Student: The target is a bacterial EthD domain-containing protein. Where does this 63-residue minibinder sit on it?

Target: MIKVMWFLKRAPHLTQAEFADWWLHRHAPDIAADQAPYLKRYVIDLRVEDESALAGKPAHDPEWDGIAEQWFATEADYNAVYARADRPTRADTLAHTSAFQRMVVREYEQPLGGPDAAS

Starting binder: MELTTRERREIARELLESFQRRVYVLEKRGGSDEEFEEAEDDLFDQPEQEEYLRATGADALDI

Here is the predicted structure of the unmutated complex.
Amino acid sequence: MIKVMWFLKRAPHLTQAEFADWWLHRHAPDIAADQAPYLKRYVIDLRVEDESALAGKPAHDPEWDGIAEQWFATEADYNAVYARADRPTRADTLAHTSAFQRMVVREYEQPLGGPDAAS
Amino acid sequence: MELTTRERREIARELLESFQRRVYVLEKRGGSDEEFEEAEDDLFDQPEQEEYLRATGADALDI
Repeated sequence: MIKVMWFLKRAPHLTQAEFADWWLHRHAPDIAADQAPYLKRYVIDLRVEDESALAGKPAHDPEWDGIAEQWFATEADYNAVYARADRPTRADTLAHTSAFQRMVVREYEQPLGGPDAAS
Repeated sequence: MELTTRERREIARELLESFQRRVYVLEKRGGSDEEFEEAEDDLFDQPEQEEYLRATGADALDI
């Protein structure tokens, strides 16, 4: 399993709501359709704009407005997307973001104890 | 006299911001596919934009 994380900051002309609407309802469906044979899972994480109801919120401006997460079962599936020459959704991303950063990661799931942990 | 690296990046950033405004207008009024394609072509034909794409890793954007 190969996991890719993309951190995105919205373009300055967009509100949070406009950025979320673009990403969830226009951009992500196009990505999913284009990459569907190769993606095992695809998740969009959006920054919670108002954390005032949540304990422990920091007092600093957030760096990123959201994260796209992609899972590929194999390196071959990853390469079927990332080794190709064309980028059919790149212009759409550039039209709506002012910054982005990619990180390829390994996931290490941690045990959380529970009723079945003793079996 | 040739532009510095900083000056080329500033031009690329301004080109990107202009592209973003153009796309925003097209999205609001329901622009044609040809209008969106023209905006993309105008952006990607600029040599300063190629430098920006390489410097930021945007040449790998497919998300």

Tutor: Its helices lie against the target helix bearing Ala91, Leu94 and Ala95, while its tail reaches the strand residues Trp6, Leu8 and Phe100. Every structure and outcome here is a computed prediction, not a lab result.

Student: With that design as the baseline, how would binding shift on changing binder threonine 56 to leucine?

Tutor: It would probably not shift, so the baseline stays. Thr56, in the third helix, rests against target Phe100, whereas leucine only grazes the ring despite being more hydrophobic.

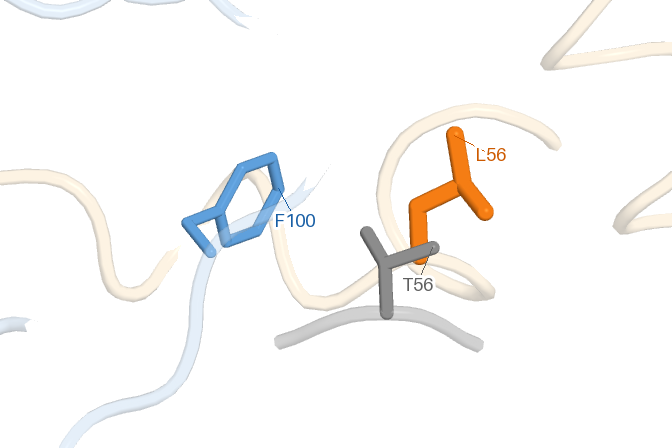
Threonine 56 to leucine near target Phe100, with the old side chain gray, the new one orange and target residues blue. Only one of the repeated predictions is pictured each time, with dashes for its possible hydrogen bonds; the text counts only contacts that most of the models share.

Student: What is expected from threonine 56 to isoleucine, aspartate 62 to glutamine and isoleucine 63 to valine?

Tutor: Binding is likely comparable to the baseline, which stands. Ile56 holds target Phe100. In the tail, Gln62 trades a salt bridge with target Arg84 for new hydrogen bonds, and Val63 keeps target Trp6 but loses Leu8.

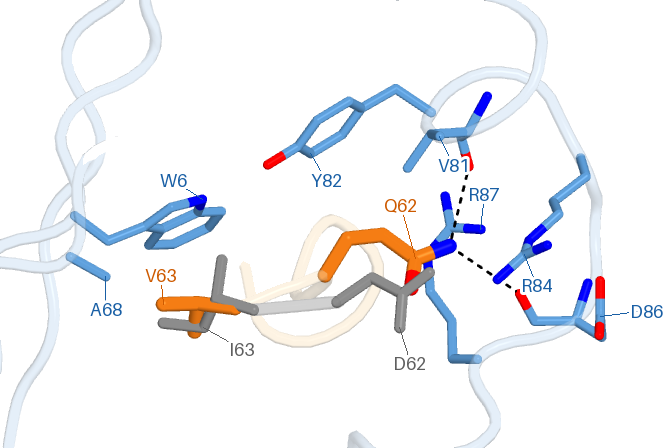
Aspartate 62 to glutamine and isoleucine 63 to valine, with target Trp6, Tyr82 and Arg84.

Student: Can you tell me how binding shifts, if at all, with aspartate 62 to asparagine?

Tutor: It isn't predicted to shift, so aspartate stays. The neutral amide avoids the like charge of target Asp34 but gives up the Arg84 salt bridge, and these effects may cancel.

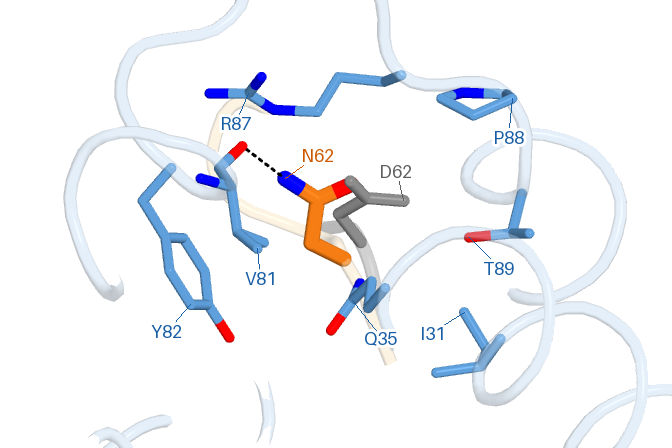
Aspartate 62 to asparagine, with target Gln35, Val81, Tyr82 and Arg87.

Student: Does changing phenylalanine 19 to methionine, tyrosine 24 to glutamine and aspartate 62 to proline cost anything?

Tutor: Yes, much of the predicted binding, and the mutant has no reliable pose. It removes first-helix rings that cover target Leu94, Ala95, His13 and Leu14, while proline constrains the tail's backbone. Any of these could be responsible.

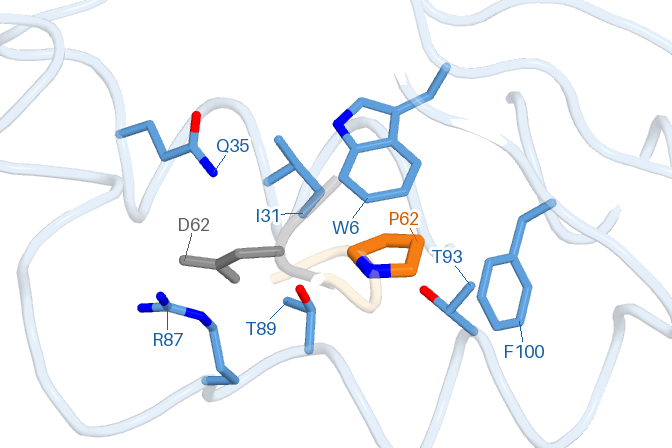
Aspartate 62 to proline, overlaid on the baseline pose, with target Gln35, Arg87 and Thr89.

Student: How would binding respond to leucine 16 to isoleucine, glutamine 20 to histidine and alanine 58 to serine?

Tutor: It would probably weaken greatly, with the binder's placement uncertain. Gln20 hydrogen-bonds to the target backbone at Leu94 and Thr97, which histidine may not reproduce, but the other substitutions also alter nonpolar contacts.

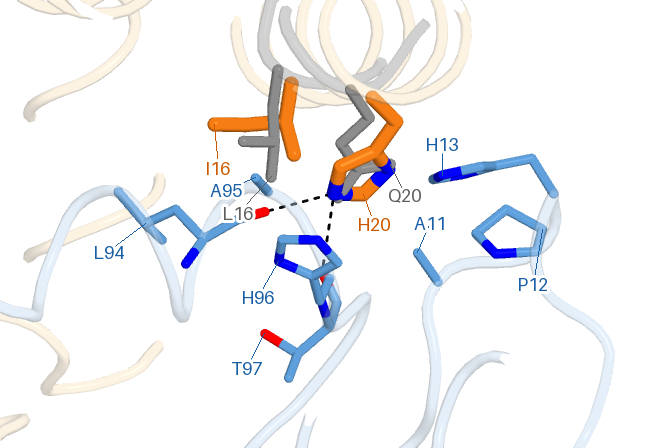
Glutamine 20 to histidine and leucine 16 to isoleucine, with target His13, Leu94 and Thr97.

Student: Give me the expected outcome of leucine 16 to valine, phenylalanine 19 to threonine and tyrosine 24 to valine.

Tutor: Binding is likely severely impaired, and no dependable pose emerges. These smaller, beta-branched residues may cover target Leu94 and His13 poorly, and they generally suit a helix less well.

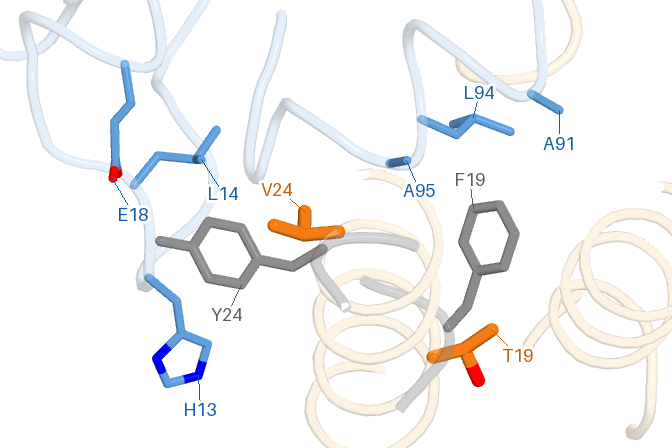
Tyrosine 24 to valine and phenylalanine 19 to threonine, with target His13, Glu18 and Leu94.

Student: Does binding move with phenylalanine 44 to tyrosine, leucine 61 to valine and aspartate 62 to asparagine?

Tutor: It isn't expected to, so the starting design remains the baseline. Tyr44, in the second helix, adds hydrogen bonds to target Arg90 and Ala91. Both it and Val61 lose target Leu94, though valine keeps Trp6 and Phe100.

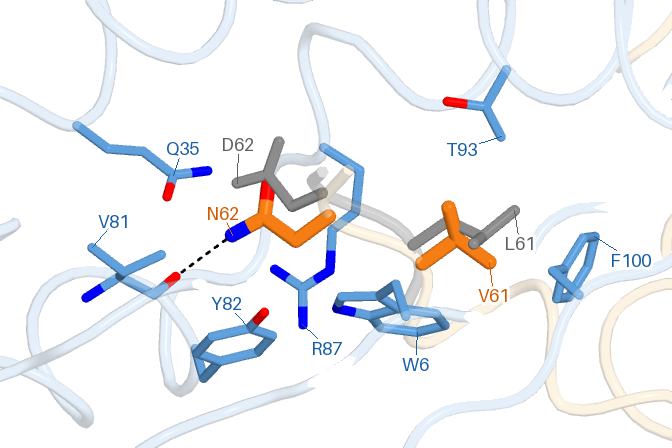
Aspartate 62 to asparagine and leucine 61 to valine, with target Trp6, Tyr82 and Phe100.

Student: Is there any cost to alanine 60 to aspartate, aspartate 62 to asparagine and isoleucine 63 to valine?

Tutor: No, predicted binding gains greatly, and this mutant becomes the baseline. Asn62 makes backbone hydrogen bonds with target Gln70 and Tyr82 as well as Gln35, Val63 adds contact with target Thr93, and binder Leu61 gains a backbone bond to target Arg87. Asp60, like alanine, only brushes the target. The tail may seat better as a whole, but no single substitution earns the credit, and Asn62 alone makes little difference.

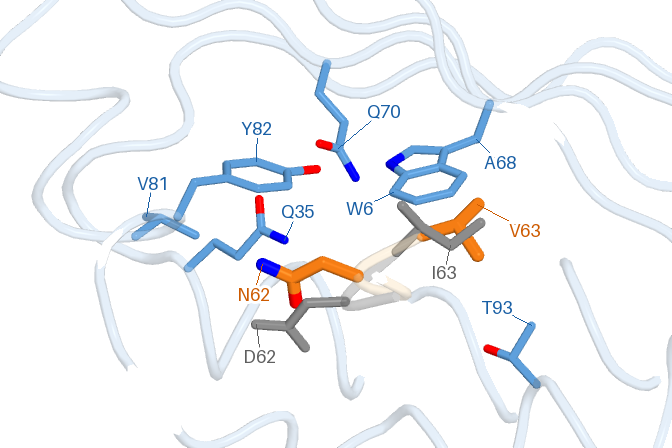
Aspartate 62 to asparagine and isoleucine 63 to valine, with target Gln35, Gln70, Tyr82 and Thr93.

Student: How would binding shift if this baseline took on threonine 56 to isoleucine?

Tutor: It would probably strengthen, and Ile56 joins the baseline. With the altered tail, Thr56 hardly reaches target Phe100. Isoleucine restores that nonpolar contact, and binder Asp60 settles against target Arg102. The earlier mutants with leucine or isoleucine here show no gain, so the benefit seems to depend on context.

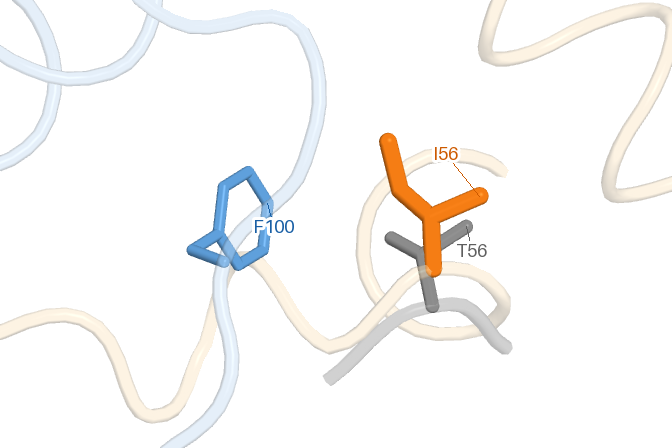
Threonine 56 to isoleucine, with target Phe100.

Student: What is the expected result of arginine 21 to glutamate?

Tutor: Likely comparable binding, so arginine stays. This first-helix position has no lasting target contact, and glutamate only skims target His13, which may be why reversing the charge matters little.

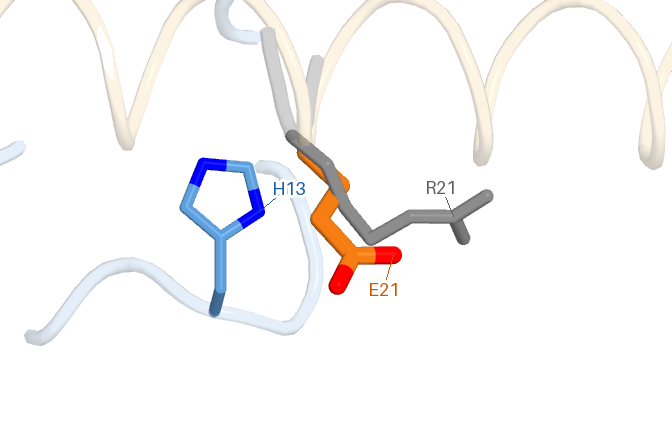
Arginine 21 to glutamate, with target His13.

Student: Can you say whether binding shifts with tyrosine 24 to arginine, isoleucine 56 to leucine and glycine 57 to leucine?

Tutor: It is predicted to shift far downward, with no trustworthy pose. Tyr24 lies on target His13 and Leu14 and hydrogen-bonds to Glu18. Losing that fit could hurt, as could losing glycine's flexibility where the tail begins.

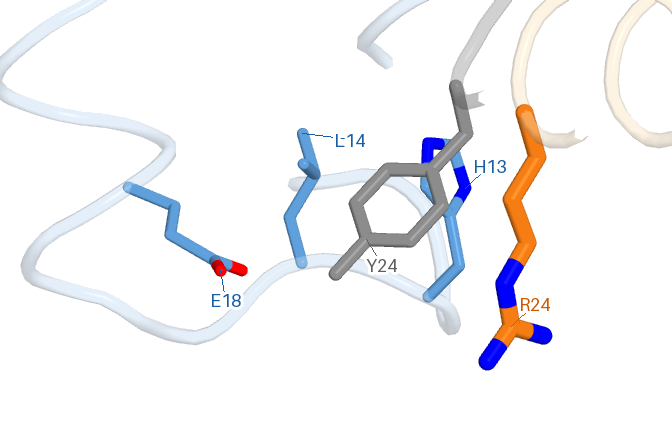
Tyrosine 24 to arginine, with target His13, Leu14 and Glu18.

Student: Do glutamine 20 to tyrosine, glutamate 40 to methionine and isoleucine 56 to leucine cost us anything?

Tutor: Yes, a large loss is predicted, and the binder can't be placed with confidence. Tyrosine may not fit where Gln20 bonds to the target backbone, though its effect can't be separated from the others.

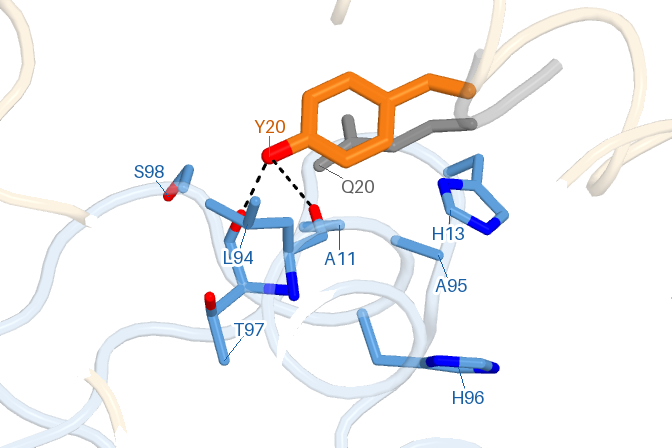
Glutamine 20 to tyrosine, with target His13, Leu94 and Thr97.

Student: How would binding change with aspartate 60 to phenylalanine?

Tutor: It would likely weaken sharply. In this baseline, Asp60 touches target Trp6 and forms a salt bridge with Arg102. Phenylalanine keeps only the backbone bond to target Arg87, suggesting that a small acid suits this spot better than a large ring.

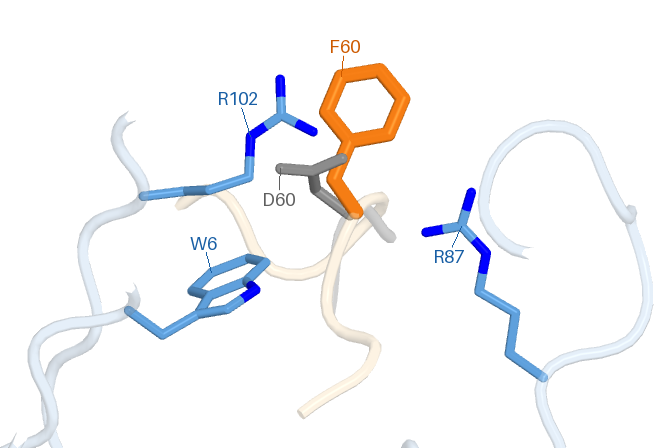
Aspartate 60 to phenylalanine, with target Trp6, Arg87 and Arg102.

Student: What should I expect from glutamine 20 to phenylalanine, glutamate 27 to aspartate and glutamate 50 to aspartate?

Tutor: Binding is likely heavily impaired, and the pose is unresolved. Phenylalanine cannot make Gln20's side-chain hydrogen bonds, and Asp27 may fall short of Glu27's target partners, Arg26 and His96. Neither explanation is isolated here.

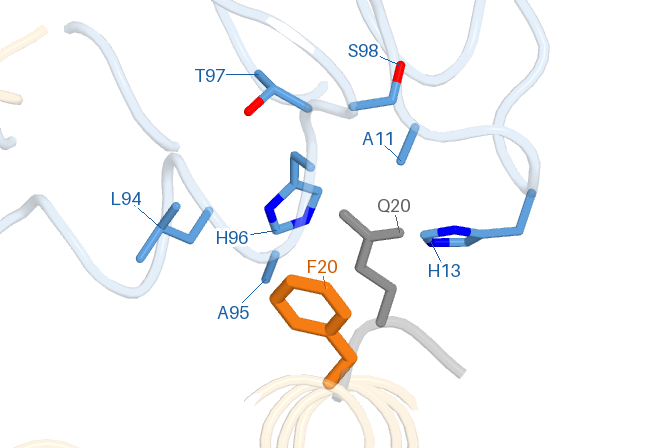
Glutamine 20 to phenylalanine, with target His13, Ala95 and Thr97.

Student: Which way, if any, does binding go with glutamate 50 to aspartate, alanine 58 to phenylalanine and asparagine 62 to isoleucine?

Tutor: Steeply downward, in the prediction. Phe58 adds contact with target Arg90, but Ile62 lacks the backbone bonds to target Gln35, Gln70 and Tyr82, and binder Asp60 loses its salt bridge. The new packing apparently can't make up for those polar links.

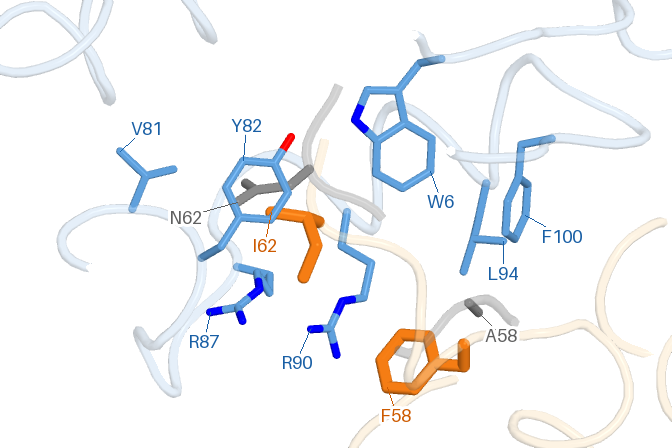
Asparagine 62 to isoleucine and alanine 58 to phenylalanine, with target Trp6, Tyr82, Arg90 and Leu94.

Student: Does leucine 61 to lysine cost any binding?

Tutor: Yes, predicted binding drops greatly. Leu61 nestles among target Trp6, Arg90, Thr93, Leu94 and Phe100, while lysine keeps only Arg90. A charge is probably unwelcome in this largely nonpolar pocket.

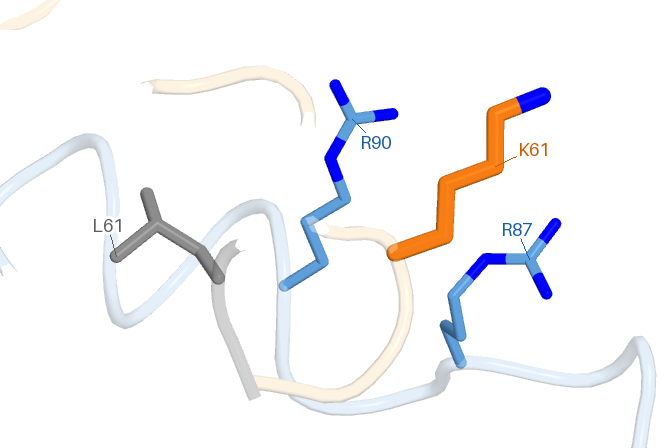
Leucine 61 to lysine, with the old binder overlaid on the new pose, beside target Arg87 and Arg90.

Student: How would alanine 58 to isoleucine affect binding?

Tutor: It would probably weaken a great deal. Isoleucine keeps target Leu94 and adds Arg90, so its own contacts don't explain the result. Binder Asp60 loses its backbone bond to target Arg87, hinting that bulk displaces the tail.

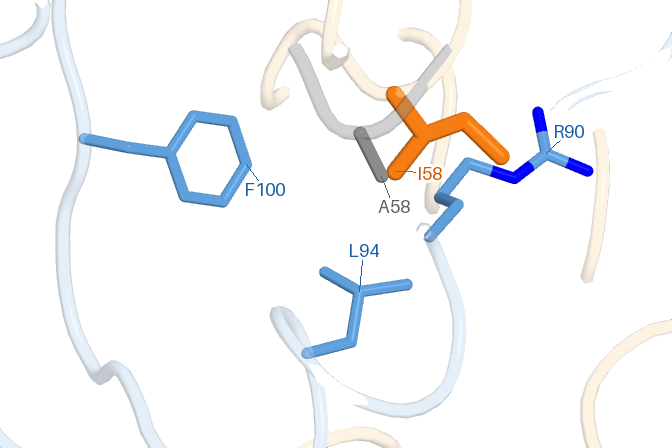
Alanine 58 to isoleucine, with target Arg90, Leu94 and Phe100.

Student: What is the outlook for leucine 61 to glutamine?

Tutor: Binding is likely far below the baseline. Glutamine gives up leucine's pocket contacts, merely grazing target Trp6 and Arg87. Since a neutral polar residue also fares badly, while the valine mutant holds level, the position seems to need hydrophobicity.

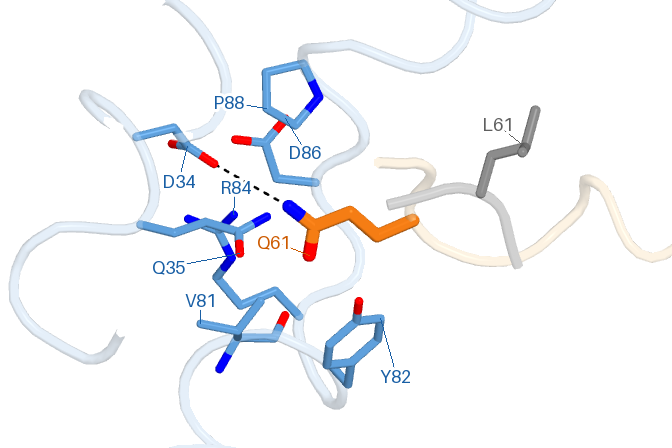
Leucine 61 to glutamine, with target Gln35, Tyr82 and Arg84.

Student: Could you tell me how binding shifts, if at all, with glutamate 40 to phenylalanine?

Tutor: It is predicted to fall sharply. Either residue, on the second helix, rests against target Ala91, so the local contacts offer no explanation. Farther away, binder Tyr24 loses target Leu14 and its hydrogen bond to Glu18, perhaps because the helices move.

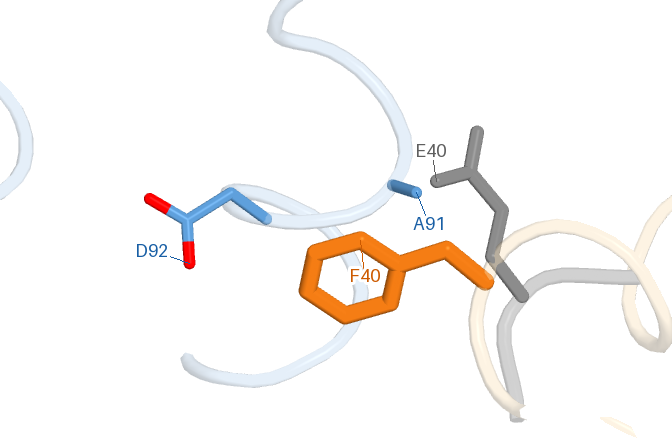
Glutamate 40 to phenylalanine, with target Ala91 and Asp92.

Student: Which design comes out best overall?

Tutor: The one combining threonine 56 to isoleucine, alanine 60 to aspartate, aspartate 62 to asparagine and isoleucine 63 to valine. It is predicted to bind far better than the start, with a confidently modelled interface.

Final binder: MELTTRERREIARELLESFQRRVYVLEKRGGSDEEFEEAEDDLFDQPEQEEYLRAIGADDLNV

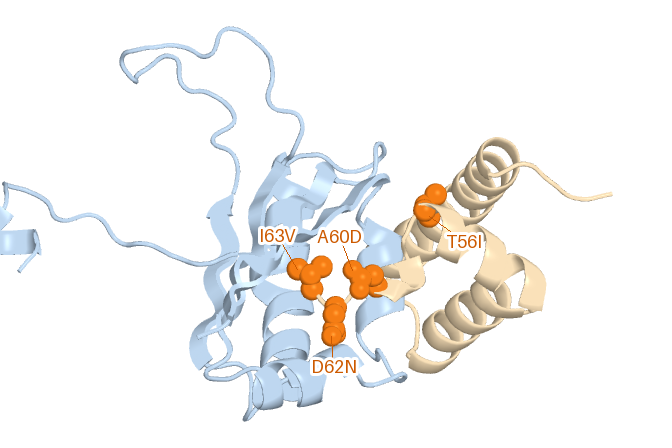
The final complex, with the target pale blue, the binder pale orange and side chains that differ from the start as orange spheres.

Student: So what does this target want from a binder?

Tutor: The predictions favor a tail with hydrophobic Leu61 against target Trp6 and Phe100, acidic Asp60 beside target Arg102, a small Ala58, and Ile56 reaching Phe100 from the adjoining helix. Binder Asn62 and Val63 supply backbone hydrogen bonds, though they are favored only as part of a combination.

On the binder's first helix, the predictions favor keeping nonpolar Leu16 and Phe19 over target Leu94, the Gln20 amide against the target backbone, and the Tyr24 ring beside target His13 and Glu18. That evidence comes from grouped substitutions. They disfavor polar or charged residues at binder position 61, bulk at 58, and phenylalanine at 40 or 60.